A lone tryptophan sits on a strand at this binding site, near a glutamate and a helix bearing threonine and phenylalanine. The target is a YqaJ viral recombinase domain-containing protein from a marine sediment metagenome, possibly just one domain of it. Every structure and outcome here comes from computation, and none from experiment.

Target: MSGETKMWDYLRPKLKPYGHFERIESHETSVGTPDVSYCIEGYCNHLELKYTEKERGCVLRPSQSAWFRNRCRAKGQPWLLLHANIRQTRGYCLIPGTNVPGLVHTKDVKEWLHKGIMIWEGKIIIEQLVTFLGTYLMVSREGSDGKEKEESSGLILPSHIKRN

The starting design is a 70-residue helical minibinder: SSFEELLDEFYKIYKQFMGTGAGFDNKEEIREKAKELLEEVKKIEAKDKRDKRNKRFMEIMLERLLERLQ

This is the structural model for those sequences.
């Protein structure tokens, strides 16, 4: 059983009270569609699940990167949830869809964590995850003052995560 | 505790925002409540991991909500 499947088996019963969550089964692995389709209080969206036991085991496929890029260009806000189970890094990291496409270029868990909006050390707090998943928060107007760096002005990394 | 009170107020604002879809009739009221709460959240000292995580959660959500309500 894959790490993402174990992750889904853990999350599914905890998410179920908050809405309709379905793992997408695809005939074509090249489609890049996120693992989970959901609806929370009428808000429908997608969530990609990623798991790593290795510091350099975070892998985003090019088709997944393209899917996220296209959805965000259409003003969607899909999500990626990383579960890291590494001796120094244990927990969950929620990465907003706008920060996902560039992850295709790195397997380094620290670089993935740097792109996250929220980290839960150890166990994830489901109500907080659901609050993010059920709320459309993409409010910046791309192309005006948003031409800045890959670092979003509204994202703040937890202090215990540093980047060189 | 005061963090529990702040979280209760946060979810009241969140539900108001989600229930009205941030309609124009409620926009200014929600914005003012979110501003006031964010200032309180920033001032309160978080000493353990639970409070630090909850403080961070509320800060992220309130900052994004205020950007949405500009």
């Amino acid at each position: 059983m894959s790490g993402e499947t174990k992750m889904w088996d853990y999350l599914r019963p905890k998410l179920k009270p908050y809405g309709h969550f379905e793992r997408i089964e695809s005939h074509e692995t090249s489609v890049g569609t996120p693992d989970v389709s959901y609806c929370i209080e009428g808000y429908c969206n997608h969530l990609e699940l990623k798991y790593t036991e290795k510091e350099r085991g975070c892998v985003l496929r090019p088709s997944q990167s393209a899917w996220f890029r296209n959805r965000c260009r259409a003003k969607g806000q899909p999500w990626l949830l990383l579960h890291a189970n590494i001796r120094q890094t244990r927990g969950y990291c929620l990465i907003p869809g706008t920060n996902v496409p560039g992850l295709v270029h790195t397997k380094d868990v620290k670089e993935w964590l740097h792109k996250g909006i929220m980290i839960w050390e150890g166990k994830i707090i489901i109500e907080q995850l659901v609050t993010f998943l059920g709320t459309y928060l993409m409010v910046s107007r791309e192309g005006s003052d948003g031409k800045e760096k890959e670092e979003s002005s509204g994202l703040i990394l937890p202090s215990h995560i540093k980047r060189n | 505790s005061s963090f529990e009170e702040l979280l209760d107020e946060f979810y009241k604002i969140y539900k108001q925002f989600m229930g009205t879809g941030a309609g124009f009739d409620n926009k200014e009221e929600i914005r003012e409540k979110a501003k006031e709460l964010l200032e309180e959240v920033k001032k309160i000292e978080a000493k353990d991991k639970r409070d630090k995580r909850n403080k961070r959660f509320m800060e992220i959500m309130l900052e994004r909500l205020l950007e949405r309500l500009q």

Residues numbered above 100 belong to the target, and the rest to the binder unless noted. At the start, helix 1 rests Phe10, Tyr11 and Tyr14 against the target's helical face, around Glu127 and Thr131. Helix 3 spans that face and the strand from Ile117 to Glu121. Each round mutates the parent, the best design so far.

## Round 1

Problem: Does the binder bind better with Phe10Tyr/Arg53Trp/Ile60Tyr/Glu63Asp?

Solution: No, it is predicted to be far worse, and no reliable pose emerges. In the parent, Phe10 meets Thr131, Arg53 lies against Met118, Trp120 and Ile125, and Ile60 covers Ile117 and Phe132. Bulkier rings may crowd these spots, but no single mutation can be blamed.

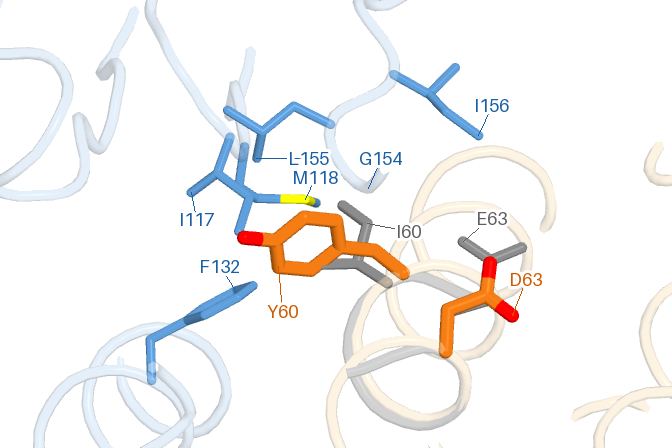
Ile60Tyr and Glu63Asp overlaid on the parent's pose near Ile117, Met118 and Phe132, with old side chains gray, new ones orange and target residues blue. Here and below, any dashes link polar atoms that lie close in one sampled model; some don't hold up in repeat predictions, and the text doesn't count them.

## Round 2

Problem: Where does Leu65Phe stand relative to the parent?

Solution: Behind it in predicted binding. Leu65 only grazes Leu137, and with phenylalanine the model finds no convincing pose. That faint contact does little to explain the loss.

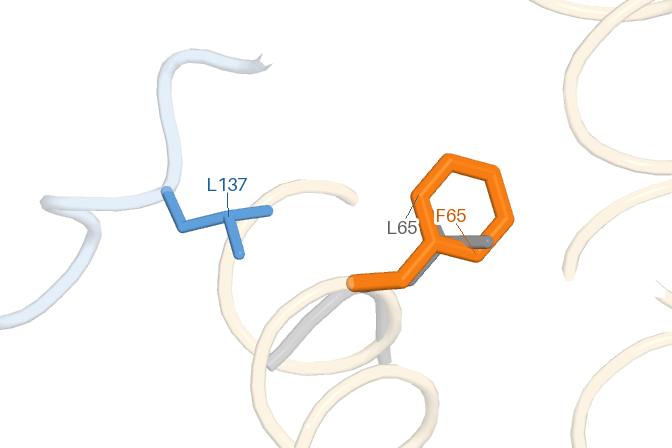
Leu65Phe overlaid on the parent's pose beside Leu137.

## Round 3

Problem: What does Arg53Asn do for binding?

Solution: It improves predicted binding greatly, and the variant becomes the parent. Asparagine gives up Met118 and Ile125, keeps Trp120 and hydrogen-bonds to the backbone of Glu121. The binder shifts, and Arg56 takes over at Met118. A short amide seems well suited to pairing with this strand's backbone.

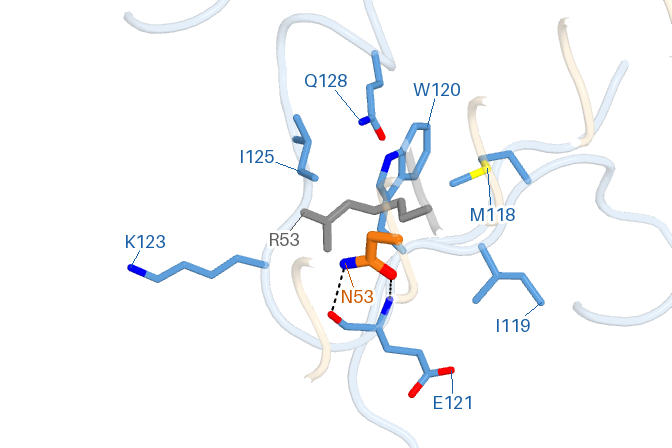
Arg53Asn beside Met118, Trp120, Glu121 and Ile125.

## Round 4

Problem: Does Leu65Phe strengthen the new parent's hold?

Solution: No, modelled binding gets much weaker. The ring skims Leu137 just as leucine did, while the pose moves and Phe17 loses that same target residue. The added bulk apparently disturbs the fit without buying any packing.

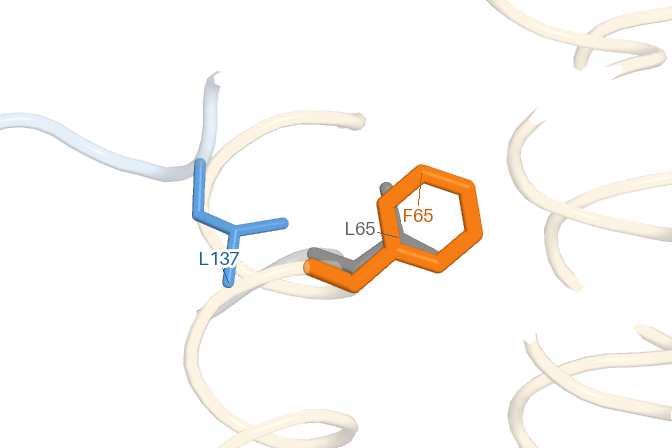
Leu65Phe near Leu137, with the old binder overlaid on the new pose.

## Round 5

Problem: Would swapping the parent for Met61Tyr improve our design?

Solution: No, it is a predicted sideways move, so Met61 stays. Methionine touches Phe132 and Met138, whereas tyrosine reaches Thr131, Phe132, Thr135 and Leu137 and hydrogen-bonds to Thr135. Helix 1 gains contacts too, but the shift costs Lys49 and Asn53 their grip on the strand. The gains and losses may cancel.

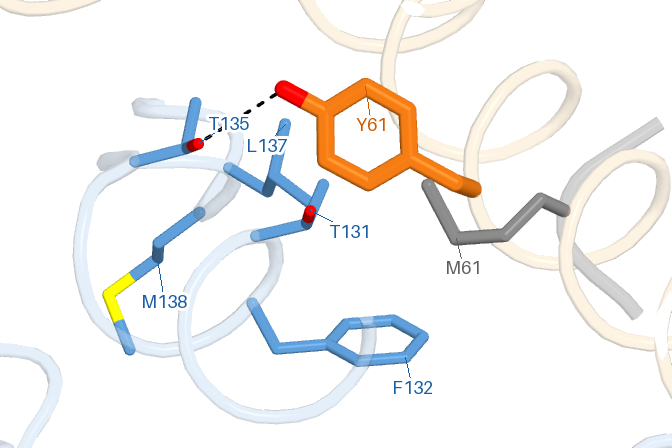
Met61Tyr among Thr131, Phe132, Thr135, Leu137 and Met138.

## Round 6

Problem: Does the binder bind better with Arg64Leu?

Solution: Yes, the prediction is better, and this becomes the parent. Arginine leaned on Met138, while leucine settles against Leu137, displacing Phe17 from that role. In the adjusted pose, Tyr11 gains a hydrogen bond to Thr131. A nonpolar side chain plausibly suits this greasy loop patch better than a charged one.

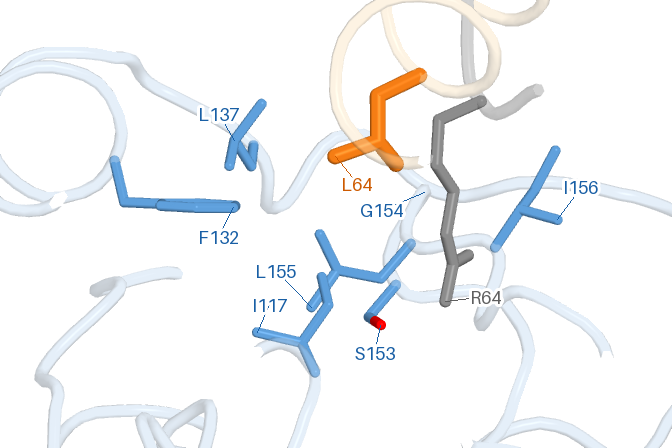
Arg64Leu near Phe132, Leu137 and Leu155.

## Round 7

Problem: Where does Arg56Asn stand against the parent?

Solution: Level in predicted binding, and Arg56 is kept. Asparagine still touches Met118 but loses the packing and backbone hydrogen bond at Ile119, along with the salt bridge to Glu121. Those links appear to matter less than they look.

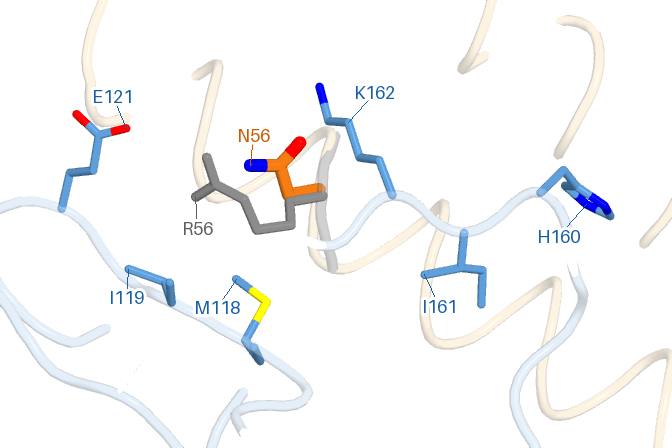
Arg56Asn facing Met118, Ile119 and Glu121.

## Round 8

Problem: What is the effect of Lys52Arg/Phe57Gln/Glu67Tyr/Arg68Trp?

Solution: It severely impairs predicted binding, leaving no trustworthy pose. In the parent, Lys52 brushes Glu121, Glu67 pairs with Arg141 and Arg68 bonds to the Tyr136 backbone. Phe57 nestles among Met118, Gln128, Thr131 and Phe132. Making that central residue polar is a likely culprit, though this round cannot isolate it.

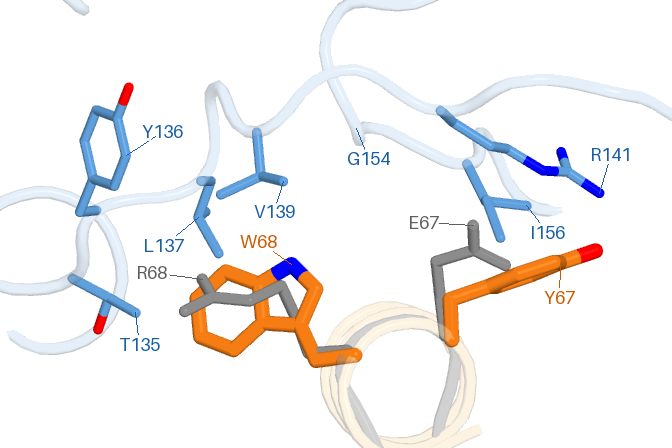
Arg68Trp and Glu67Tyr overlaid on the parent's pose near Tyr136, Leu137 and Arg141.

## Round 9

Problem: Does Tyr14Met/Lys52His/Met61Lys/Glu67Gln tighten the binder's hold?

Solution: No, binding is predicted to weaken sharply. Met14 loses the tyrosine's contact with Thr131 and its hydrogen bond to Thr135. Gln67 lets go of Arg141, and Tyr11 comes off the target helix. His52 and Lys61 make new hydrogen bonds, to Glu121 and Thr131 respectively. Loosening helix 1 and placing a charge beside Phe132 could both contribute.

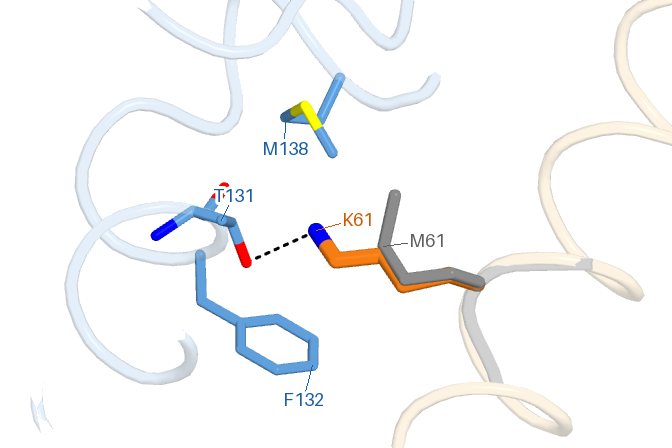
Met61Lys by Thr131, Phe132 and Met138, with the old binder overlaid on the new pose.

## Round 10

Problem: Would Tyr11Arg be an upgrade on the parent?

Solution: No, the model rates it a lateral change, so Tyr11 remains. Packing on Glu127 and a hydrogen bond to Thr131 are traded for a salt bridge with Glu127. Phe17 regains Leu137, while Glu67 and Arg68 lose their polar links. Either chemistry seems acceptable here.

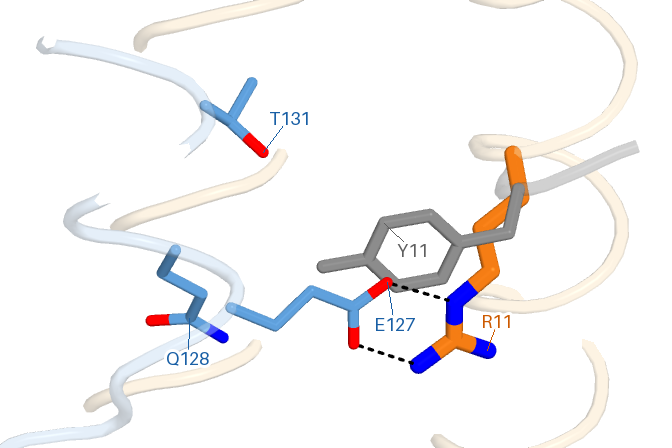
Tyr11Arg beside Glu127, Gln128 and Thr131.

## Round 11

Problem: Does the binder bind better with Glu67Asp?

Solution: No, about the same is predicted, and the parent stands. The shorter acid drops the Arg141 salt bridge and merely brushes Glu148, while Arg68 slips off Tyr136. These peripheral links look dispensable.

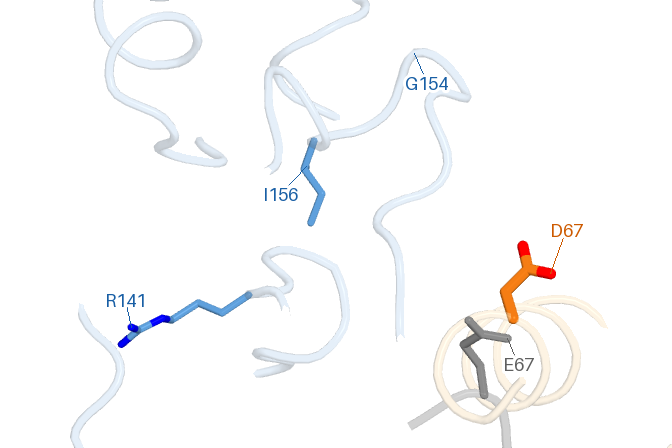
Glu67Asp near Arg141, Gly154 and Ile156.

## Round 12

Problem: How does Asn53Leu/Ile60Ser/Glu67Asp/Arg68Tyr compare with the parent?

Solution: It falls behind in predicted binding. Leu53 touches Trp120 and Ile125, but its side chain cannot bond to the Glu121 backbone. Ser60 bonds to the Ile117 backbone and keeps Phe132, yet sheds most of isoleucine's packing. Asp67 loses Arg141, and Tyr68 trades Tyr136 for Leu137 and Val139. Since Glu67Asp alone was neutral, suspicion falls on the others, with the loss of Asn53 a plausible cause.

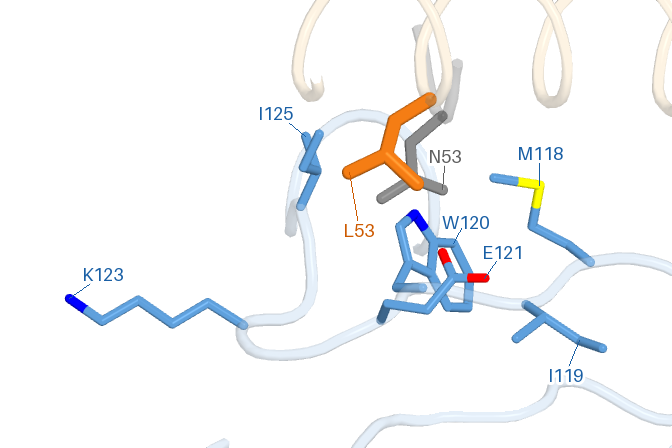
Asn53Leu beside Trp120, Glu121 and Ile125.

## Round 13

Problem: What does Glu4Asp do for binding?

Solution: Essentially nothing in the prediction, and it is not kept. Neither acid makes lasting contact with the target, although Tyr14 picks up some packing on Thr135.

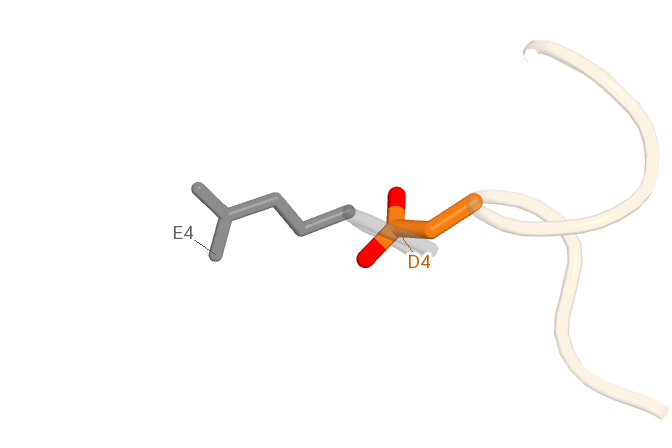
Glu4Asp, with no target residue close enough to draw.

## Round 14

Problem: Does Arg68Val strengthen the interaction?

Solution: No, computed binding stays roughly where it was, so Arg68 stays too. Valine exchanges the Tyr136 backbone bond for contact with Gly154 and Leu155. As the pose moves, Phe17 and Met18 find Leu157 and Ile161, and Glu67 leaves Arg141. This end of the helix appears to have several comparable options.

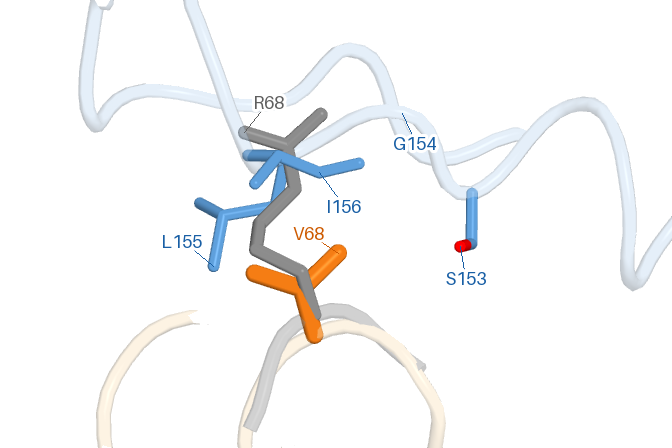
Arg68Val near Gly154 and Leu155, with the old binder overlaid on the new pose.

## Round 15

Problem: Would replacing the parent with Phe57Met help?

Solution: No, it is a predicted draw, and Phe57 is retained. Methionine holds Gln128, Thr131 and Phe132 but misses Met118. The binder shifts, bringing more of helix 1 onto Thr131 while Asn53 leaves Trp120 and Tyr14 loses its Thr135 bond. A flexible hydrophobic side chain can apparently stand in for the ring.

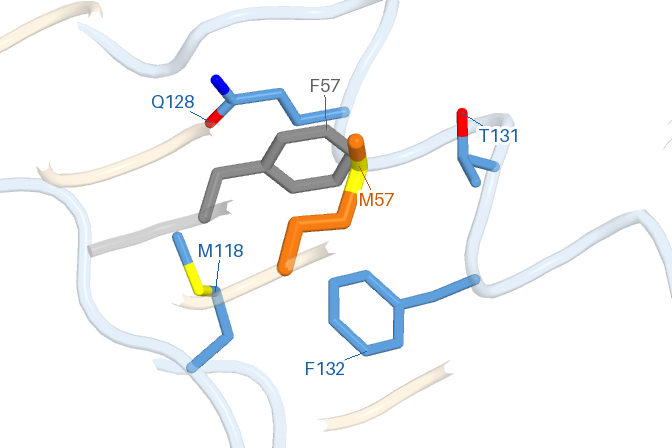
Phe57Met among Met118, Gln128, Thr131 and Phe132.

## Round 16

Problem: Does the binder bind better with Gln16Glu/Lys52Arg/Ile60Thr/Glu63Gln?

Solution: Yes, predicted binding is better, and all four mutations pass into the parent. Arg52 turns lysine's glancing contact with Glu121 into a salt bridge, and Asn53 now packs there too. Thr60 keeps Ile117 and Phe132 while releasing Met118 and Ile161. Glu16 and Gln63 have no stable partners, and Glu67 loses Arg141. The new salt bridge is an appealing explanation, but Lys52Arg was never tested alone and also featured in round 8.

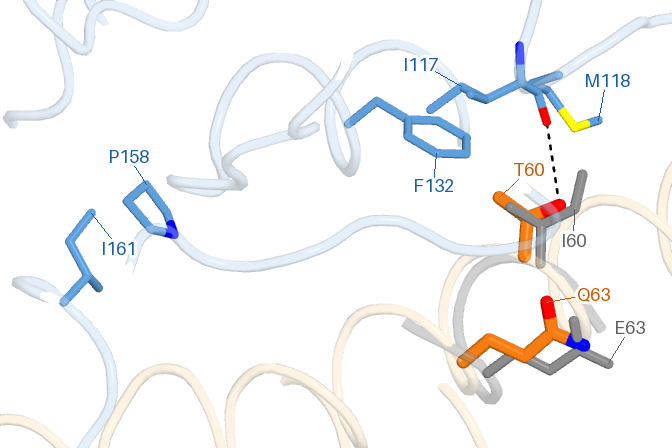
Ile60Thr and Glu63Gln near Ile117, Phe132 and Pro158.

## Round 17

Problem: Where does Phe10Met stand relative to the parent?

Solution: Behind it in modelled binding. Phe10 only skims Thr131, and methionine loses even that. Helix 1 moves toward Leu155, Leu157 and Ile161, pulling Tyr11 off Glu127 and Tyr14 off Thr131 and Thr135. The ring may help position the helix despite its slight direct contact.

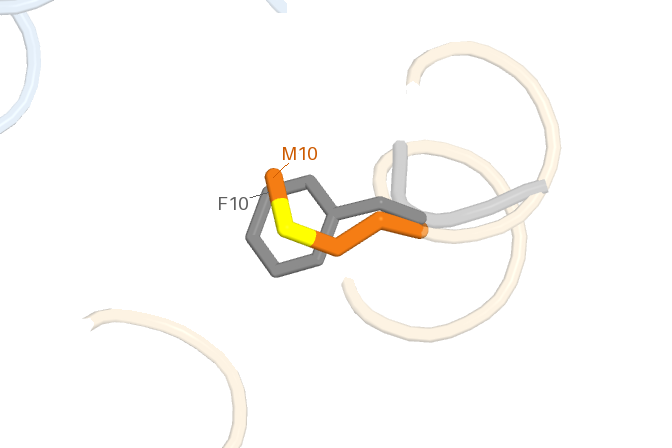
Phe10Met with the old binder overlaid on the new pose and no target residue close enough to draw.

## What the target wants

The best design comes from round 16 and carries Gln16Glu/Lys52Arg/Arg53Asn/Ile60Thr/Glu63Gln/Arg64Leu. It is predicted to bind far better than the start, with a confidently modelled interface.

Final design: SSFEELLDEFYKIYKEFMGTGAGFDNKEEIREKAKELLEEVKKIEAKDKRDRNNKRFMETMLQLLLERLQ

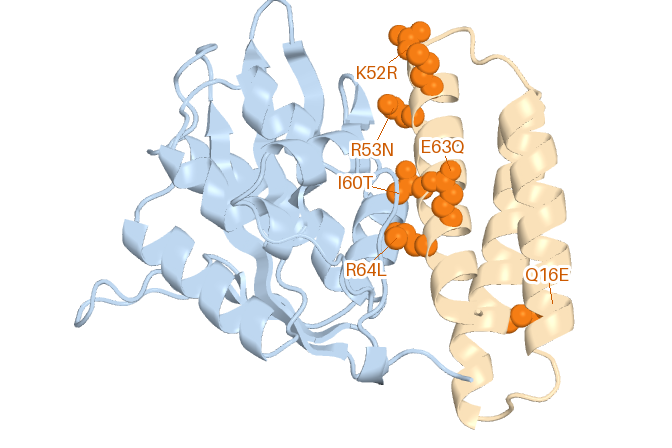
The final complex, with the target pale blue, the binder pale orange and side chains that differ from the start as orange spheres.

Along the target's strand, the predictions favor a short amide at binder position 53, touching Trp120 and bonding to the Glu121 backbone. Arg52 adds a complementary charge, though its own contribution is unproven.

Around Thr131 and Phe132, they favor sizeable, largely nonpolar side chains: phenylalanine or methionine at 57, and methionine or tyrosine at 61. Thr60 fits beside them, Asn54 bonds to Gln128, and Leu64 covers Leu137 and Leu155. On helix 1, the favored arrangement keeps Phe10, has Tyr14 bonded to Thr135 and sets tyrosine or arginine at 11 against Glu127.

The predictions argue against phenylalanine at 65 and methionine at 10. More tentatively, since these appeared only in combinations, they disfavor large hydrophobes at 53, glutamine at 57, lysine at 61 and losing Tyr14. The single substitutions tried at 4, 56, 67 and 68 make little predicted difference, even when they break a salt bridge.